The target is a DUF86 domain-containing protein from the TACK group of archaea, and the starting design is a 94-residue helical minibinder.

Target sequence: MNRRMRYLDKLRHIDKRISNIRRWLPELGDEKTKLAIYKAFQEIVEAIFDIIAMKLVDLRIPPKDNYANLEELERRGMMEGSLLDTLREANGLRNRLVHSYNTLSDEIALKSIELLLPKLERVREVMEGWI

Starting design: MESEFQRFLRELAELDDPEEVLRRAREYLARVSGELRGFRSSRSGIGEAAREEIDAAFILQGASRTLDPEALREFLRQMRRSLRREARRFERAQ

Structure prediction before any mutation:
Amino acid sequence: MNRRMRYLDKLRHIDKRISNIRRWLPELGDEKTKLAIYKAFQEIVEAIFDIIAMKLVDLRIPPKDNYANLEELERRGMMEGSLLDTLREANGLRNRLVHSYNTLSDEIALKSIELLLPKLERVREVMEGWI
Amino acid sequence: MESEFQRFLRELAELDDPEEVLRRAREYLARVSGELRGFRSSRSGIGEAAREEIDAAFILQGASRTLDPEALREFLRQMRRSLRREARRFERAQ
Repeated sequence: MNRRMRYLDKLRHIDKRISNIRRWLPELGDEKTKLAIYKAFQEIVEAIFDIIAMKLVDLRIPPKDNYANLEELERRGMMEGSLLDTLREANGLRNRLVHSYNTLSDEIALKSIELLLPKLERVREVMEGWI
Repeated sequence: MESEFQRFLRELAELDDPEEVLRRAREYLARVSGELRGFRSSRSGIGEAAREEIDAAFILQGASRTLDPEALREFLRQMRRSLRREARRFERAQ
């Protein structure tokens, strides 16, 4: 059961961090809260792509980079195109946030997180069905 | 040297009609999404692109699907300014 427990732990983490961002975005007024939002977003995206990699391993498909793994999901019809686009967008933003001198302006980053968040919740629901 | 993506951002930022900005952004991103996917899936060194521009293109894709035309125009201006500031920071760090 370690495999299933790892899936469930990651899904719970995603839920927690989505809930955190939903509370923190309207209350954003300082740098500490901003950085917490960025970190929570990074953790959501990382957990999602960890689950995707684990699912591919279960299907005996060697996982690659995040963008390539999404192409494999698309080829297999495992996720609808709009959600795959959401994950490409989220991966792009996560990569920019991690790279300190390539960070987009805070206004762009925060707006992108706001727009992505409800769609990432939909992705989480789809992945729950994979268990 | 100006990349195709940077030229695209400049050209869109110069348009006056917000609906034309949205239309052109959607057309460009639809055309290049297959090319970006090919780059990442290629086994050769040909077709590799700067990771930063790939990441930024997908961020713009999300904005273009969601924002109204006027908000998208402002988003494009801010993205372009951000990329220019990034370049200047590299130069000053020399």

The binder lays its third and fourth helices against a mostly helical face of the target. Binder helix 3 runs past target Y67 and the stretch from R88 to R96, helix 4 meets the region from Y101 to I108, and helix 2 reaches target E71 and E74. Every structure and binding effect here is a prediction, presumably a reasonable guess, and none has been measured. Each trial swaps binder residues in the reference, the best design so far.

Trial 1 combines Q78H and E86H. Binder Q78 hydrogen-bonds to target E107 and rests on I108, while E86 forms a salt bridge with target R96. The predicted verdict is a loss. The variant cannot be placed reliably, so its contacts are unknown. Histidine has no negative charge to offer R96, which may be part of the cost.

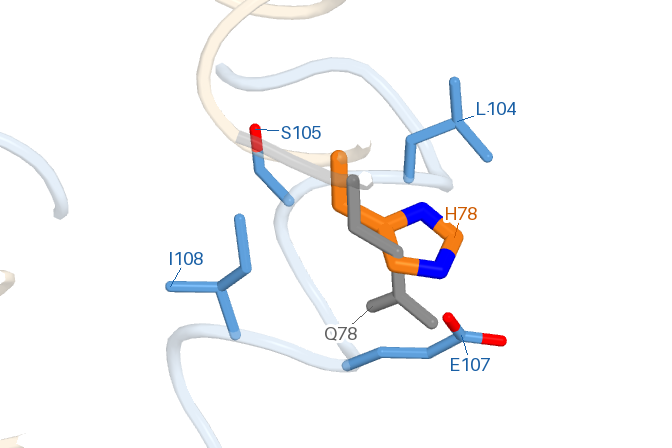
Q78H near target S105, E107 and I108, with the old side chain gray, the new one orange and target residues blue. Each close-up shows one of several predicted models, with close polar atoms joined by dashes; some don't hold up in repeat predictions, and the text doesn't count them.

Trial 2 makes F58L, L67Q and F75W. Binder F58 lies against target Y67 and R88, binder L67 against K111 and L115, and F75 against I108. The variant likely loses to the reference by a wide margin. Its pose is uncertain, but three hydrophobic contacts change in shape or polarity at once, and any could be responsible.

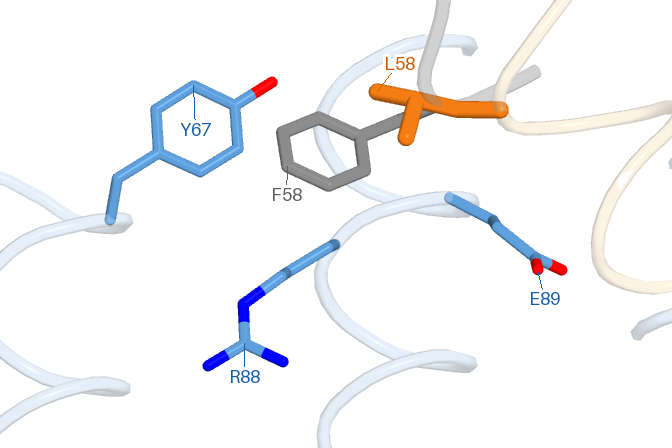
F58L beside target Y67, R88 and E89.

Trial 3 pairs R37V with R85V. Binder R37 touches target E71 and forms a salt bridge with E74, though it sits near the like-charged R88. Binder R85 has no lasting contact. This variant is predicted to perform worse than the reference. No dependable pose emerges, and the missing charge at 37 is the more obvious suspect.

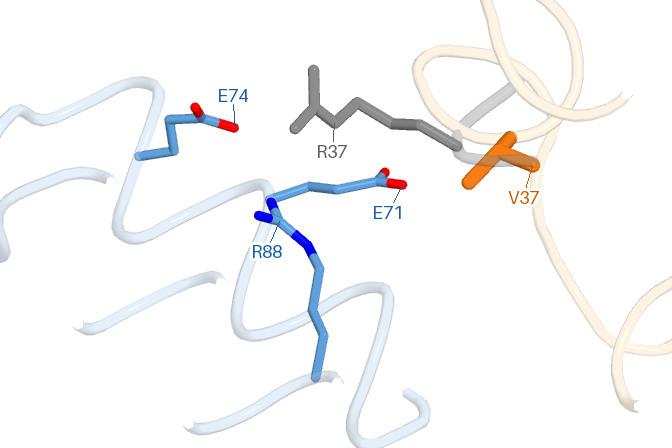
R37V near target E71, E74 and R88, overlaid on the earlier design's pose.

Trial 4 introduces I59Y and Q61E. Binder I59 nestles against target G92, L93 and R96, and Q61 hydrogen-bonds to target E89. The modelled complex seems more loosely bound, and its arrangement is unclear. Tyrosine may crowd the target helix, or the new glutamate may repel E89.

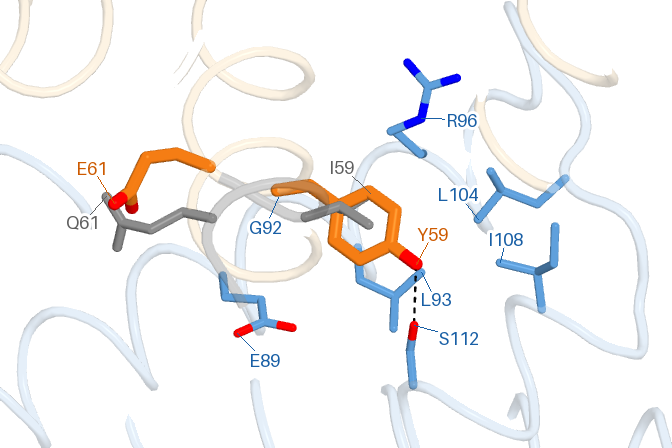
I59Y and Q61E facing target E89, G92, L93 and R96.

Trial 5 brings D55T, R85K and R89F. Binder D55 hydrogen-bonds to target Y67 and N95, R89 to the backbone of target Y101, and R85 holds nothing steadily. The swaps greatly weaken the predicted association, leaving no trustworthy pose. Threonine probably cannot reproduce both of the aspartate's bonds, and a phenylalanine side chain cannot donate one.

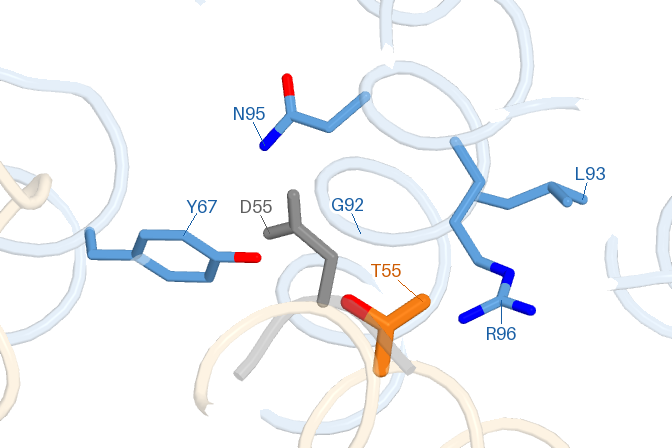
D55T among target Y67, G92, N95 and R96.

Trial 6 makes R51P, F58Y and Q61A. Binder R51 and F58 both lean on target Y67, F58 also meets R88, and Q61 bonds to E89. The predicted verdict is a large gain, and this becomes the reference.

Binder Y58 keeps both of its partners, P51 makes no regular contact, and A61 only grazes E89. Elsewhere, binder R37 gains contact with target R88, M79 with I108, and E86 hydrogen-bonds to S100, while R40 loses a salt bridge to E71 and the I54 contact with Y67 fades. Proline, which often starts or bends a helix, might reseat helix 3, but the contacts do not show which swap matters.

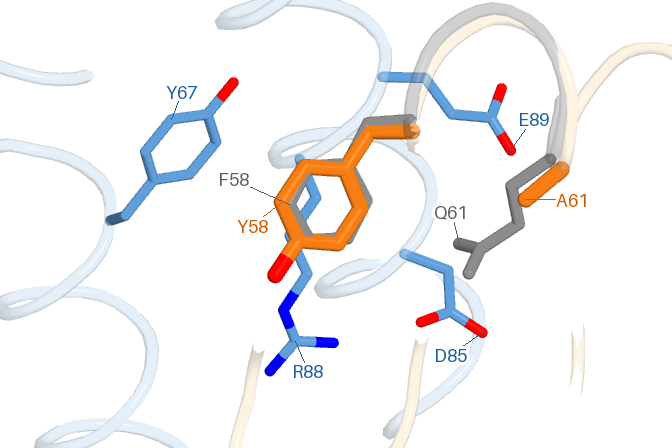
F58Y and Q61A near target Y67, D85, R88 and E89.

Trial 7 tests R40L and E86K. Binder R40 now only brushes target Y67 and A68, whereas E86 pairs with R96 and bonds to S100. Against the new reference, the variant likely loses heavily on binding. The pose is unresolved, but lysine would put a positive charge beside R96, plausibly turning attraction into repulsion.

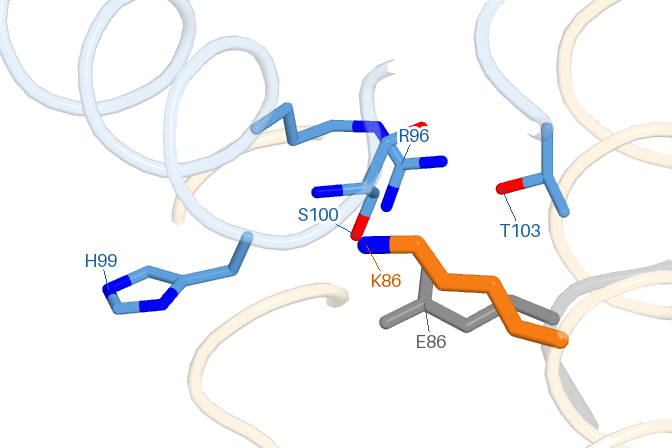
E86K near target R96, S100 and T103, overlaid on the earlier design's pose.

Trial 8 combines R37I, Q78V and E86T. Binder R37 pairs with target E74, Q78 hydrogen-bonds to S105 and E107, and E86 pairs with R96. The variant is expected to perform far worse than the reference. It has no settled placement, perhaps because three short, branched side chains cannot span these polar links.

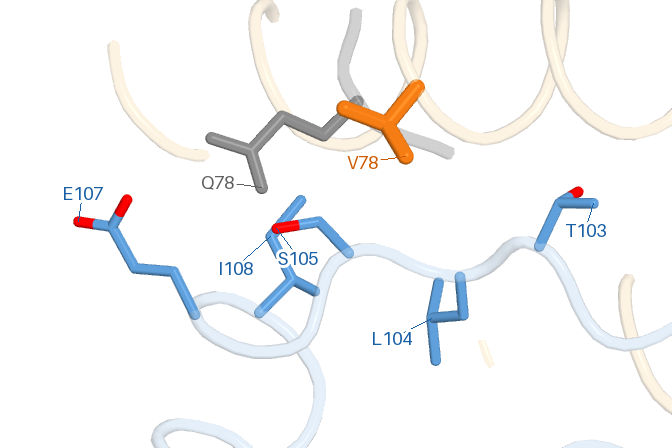
Q78V beside target S105, E107 and I108.

Trial 9 makes R37E and R65V. Binder R37 and R65 form salt bridges with target E74 and E89, respectively. The predicted complex seems much more loosely bound, with its geometry in doubt. Glutamate might suit the nearby target R88, but it would also face the acidic E71 and E74, and valine cannot pair with E89.

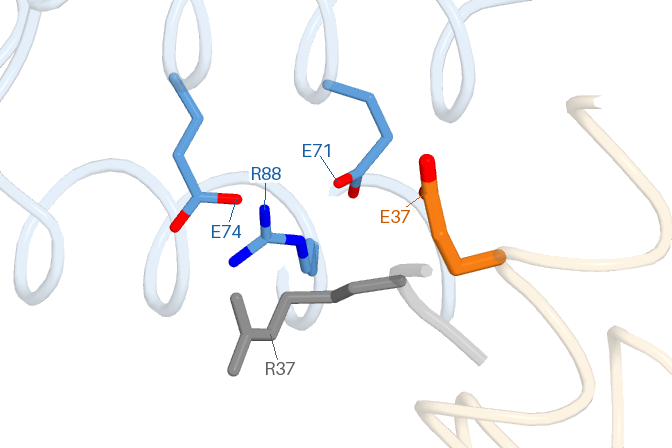
R37E near target E71, E74 and R88, overlaid on the earlier design's pose.

Trial 10 joins E52A and Q78L. Binder E52 skims target R96, and Q78 bonds to S105 and E107. Relative to the reference, the computed association weakens sharply. Binder A52 still skims R96, and D55 regains contact with it. L78 stays against target E107 and I108 but makes neither hydrogen bond, and binder S82 loses its bond to R96. Greasy contact alone seems a poor substitute at 78.

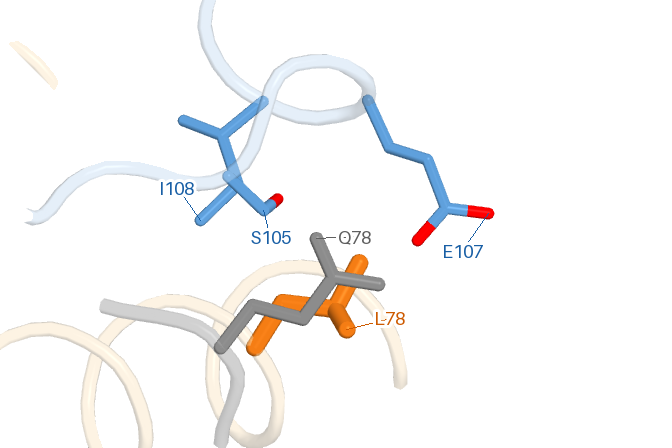
Q78L against target S105, E107 and I108.

Trial 11 pairs E52D with R65Y. Binder E52 has only its faint contact with target R96, and R65 has its salt bridge to E89. The predicted verdict is a large loss, with no reliable structure to inspect. As in trial 9, position 65 gives up its charge, although the shorter acid at 52 could also contribute.

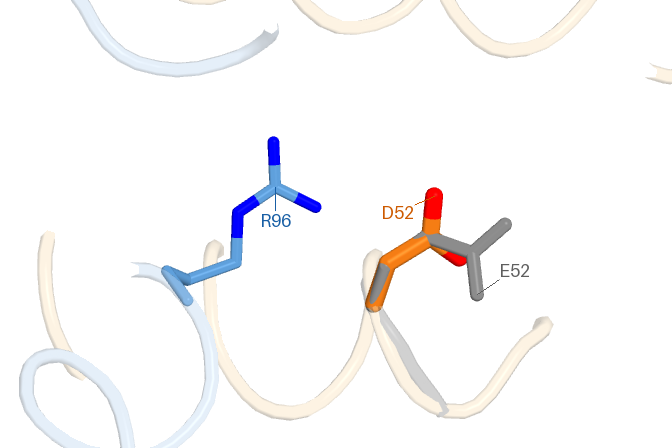
E52D near target R96.

Trial 12 makes E52A and E86D. Binder E52 lies at the fringe of target R96, while E86 pairs with R96, bonds to S100 and touches T103. This variant likely wins on binding and becomes the reference.

Binder D86 retains the salt bridge and the S100 bond, A52 stays at the fringe, and D55 again rests on R96. Unlike histidine, lysine or threonine, aspartate preserves the negative charge at 86, which probably explains its acceptance. Since E52A appears in a winner here, Q78L becomes the likelier cause of the loss in trial 10.

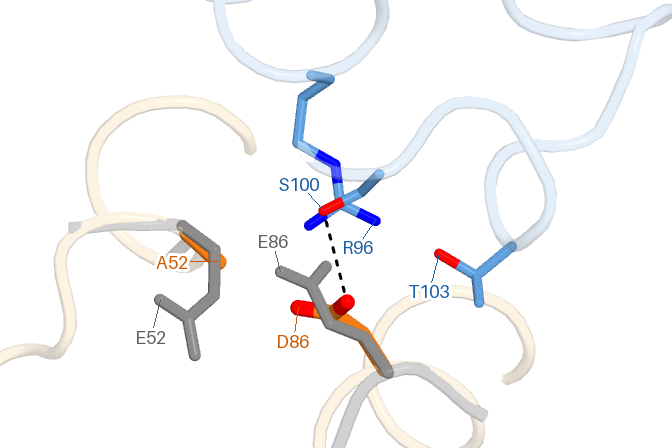
E86D and E52A around target R96, S100 and T103.

Trial 13 introduces Y58L and F75K. Binder Y58 lies against target Y67 and R88, and F75 against I108 and K111. The variant is predicted to perform far worse than the reference and cannot be positioned with confidence. Leucine lacks the flat ring that suits tyrosine and arginine neighbors, and lysine would bring like charge toward K111. Trial 2 also changed both positions, so their effects remain entangled.

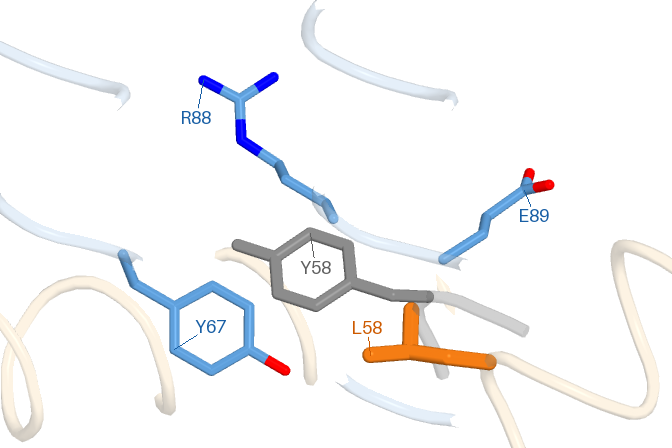
Y58L beside target Y67, R88 and E89.

Trial 14 tests I54V and E74R. Binder I54 hardly reaches target Y67, and binder E74 has no persistent partner. The modelled complex seems more tightly bound, so both swaps pass into the reference.

Binder V54 now sits against Y67, and R74 forms a salt bridge with target E107. Binder F75 also meets E107 and S82 bonds to T103, although L67 leaves L115 and R85 loses a bond to the T103 backbone. Replacing an acid near E107 with a base is a natural explanation, but the valine may share the credit.

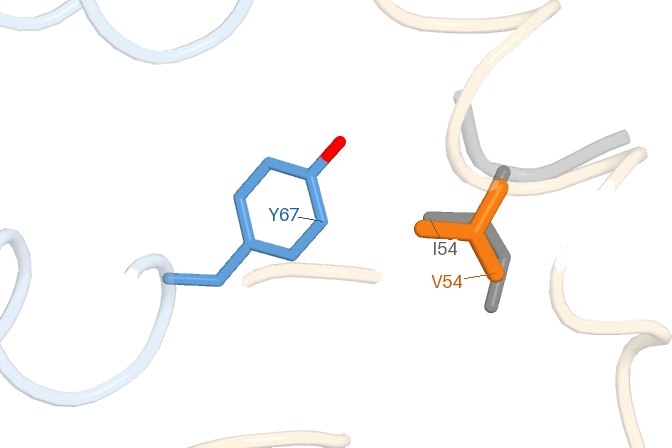
I54V next to target Y67.

Trial 15 combines R10E, A56Y and Q78L. Binder R10 and A56 make no consistent target contact, while Q78 bonds to S105 and E107. The swaps weaken the predicted association. Binder E10 stays clear of the target, Y56 reaches R96 and L104, and D55 gains a salt bridge to R96. However, L78 again lacks the hydrogen bonds, and F75 slips off E107 and K111. The added contacts apparently do not repay these losses.

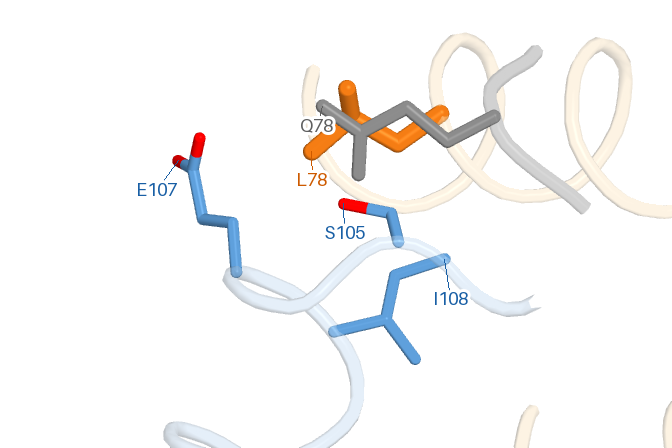
Q78L near target S105, E107 and I108.

Trial 16 makes G62L and R89Q. Binder G62 just grazes target E89, as binder R89 does H99. The predicted verdict is a large loss. L62 contacts target E89, S112 and L116, and Q89 finds no steady partner. The binder shifts, losing the R74 salt bridge to E107 and the L67 contact with K111. The leucine may act as a wedge where glycine allowed a close approach.

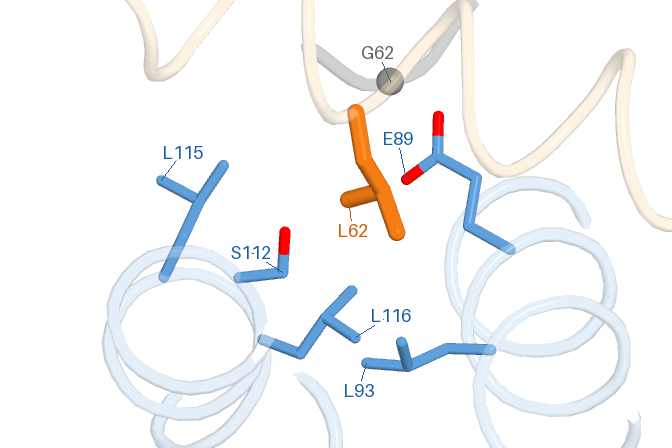
G62L among target E89, L93, S112, L115 and L116.

The best design overall is the one from trial 14, carrying R51P, E52A, I54V, F58Y, Q61A, E74R and E86D. It has a confidently modelled interface and is predicted to bind far better than the starting design.

Final design: MESEFQRFLRELAELDDPEEVLRRAREYLARVSGELRGFRSSRSGIGEAAPAEVDAAYILAGASRTLDPEALRRFLRQMRRSLRRDARRFERAQ

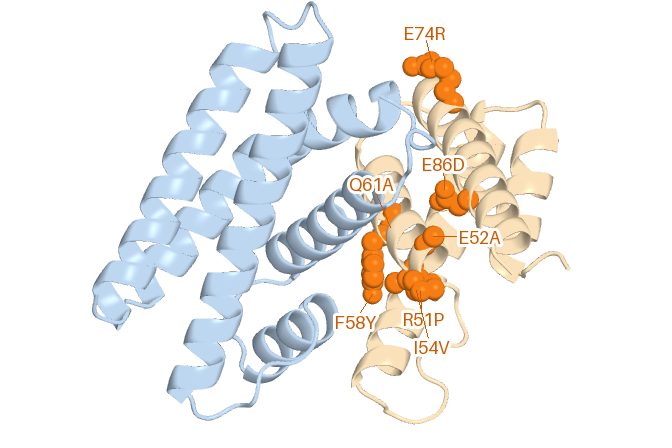
The final complex, with the target pale blue, the binder pale orange and side chains that differ from the start as orange spheres.

What does this target want from a binder? Because the swaps came in groups, the preferences at single positions are inferences. Along helix 3, the predictions favor an aromatic ring at 58 against target Y67 and R88, aspartate at 55 bonding to Y67 and N95, and compact hydrophobic side chains at 54 and 59. Along helix 4, they favor phenylalanine at 75 on I108, glutamine at 78 bonding to S105 and E107, and an acid at 86 for R96. They also favor arginine at 37 for target E71 and E74, at 74 for E107, and probably at 65, near E89.

The predictions argue against removing or reversing those charges, trading the hydrogen bonds at 78 for hydrophobic contact, and adding bulk at 59 or 62. An extra contact appears worthwhile only if the existing ones stay in place.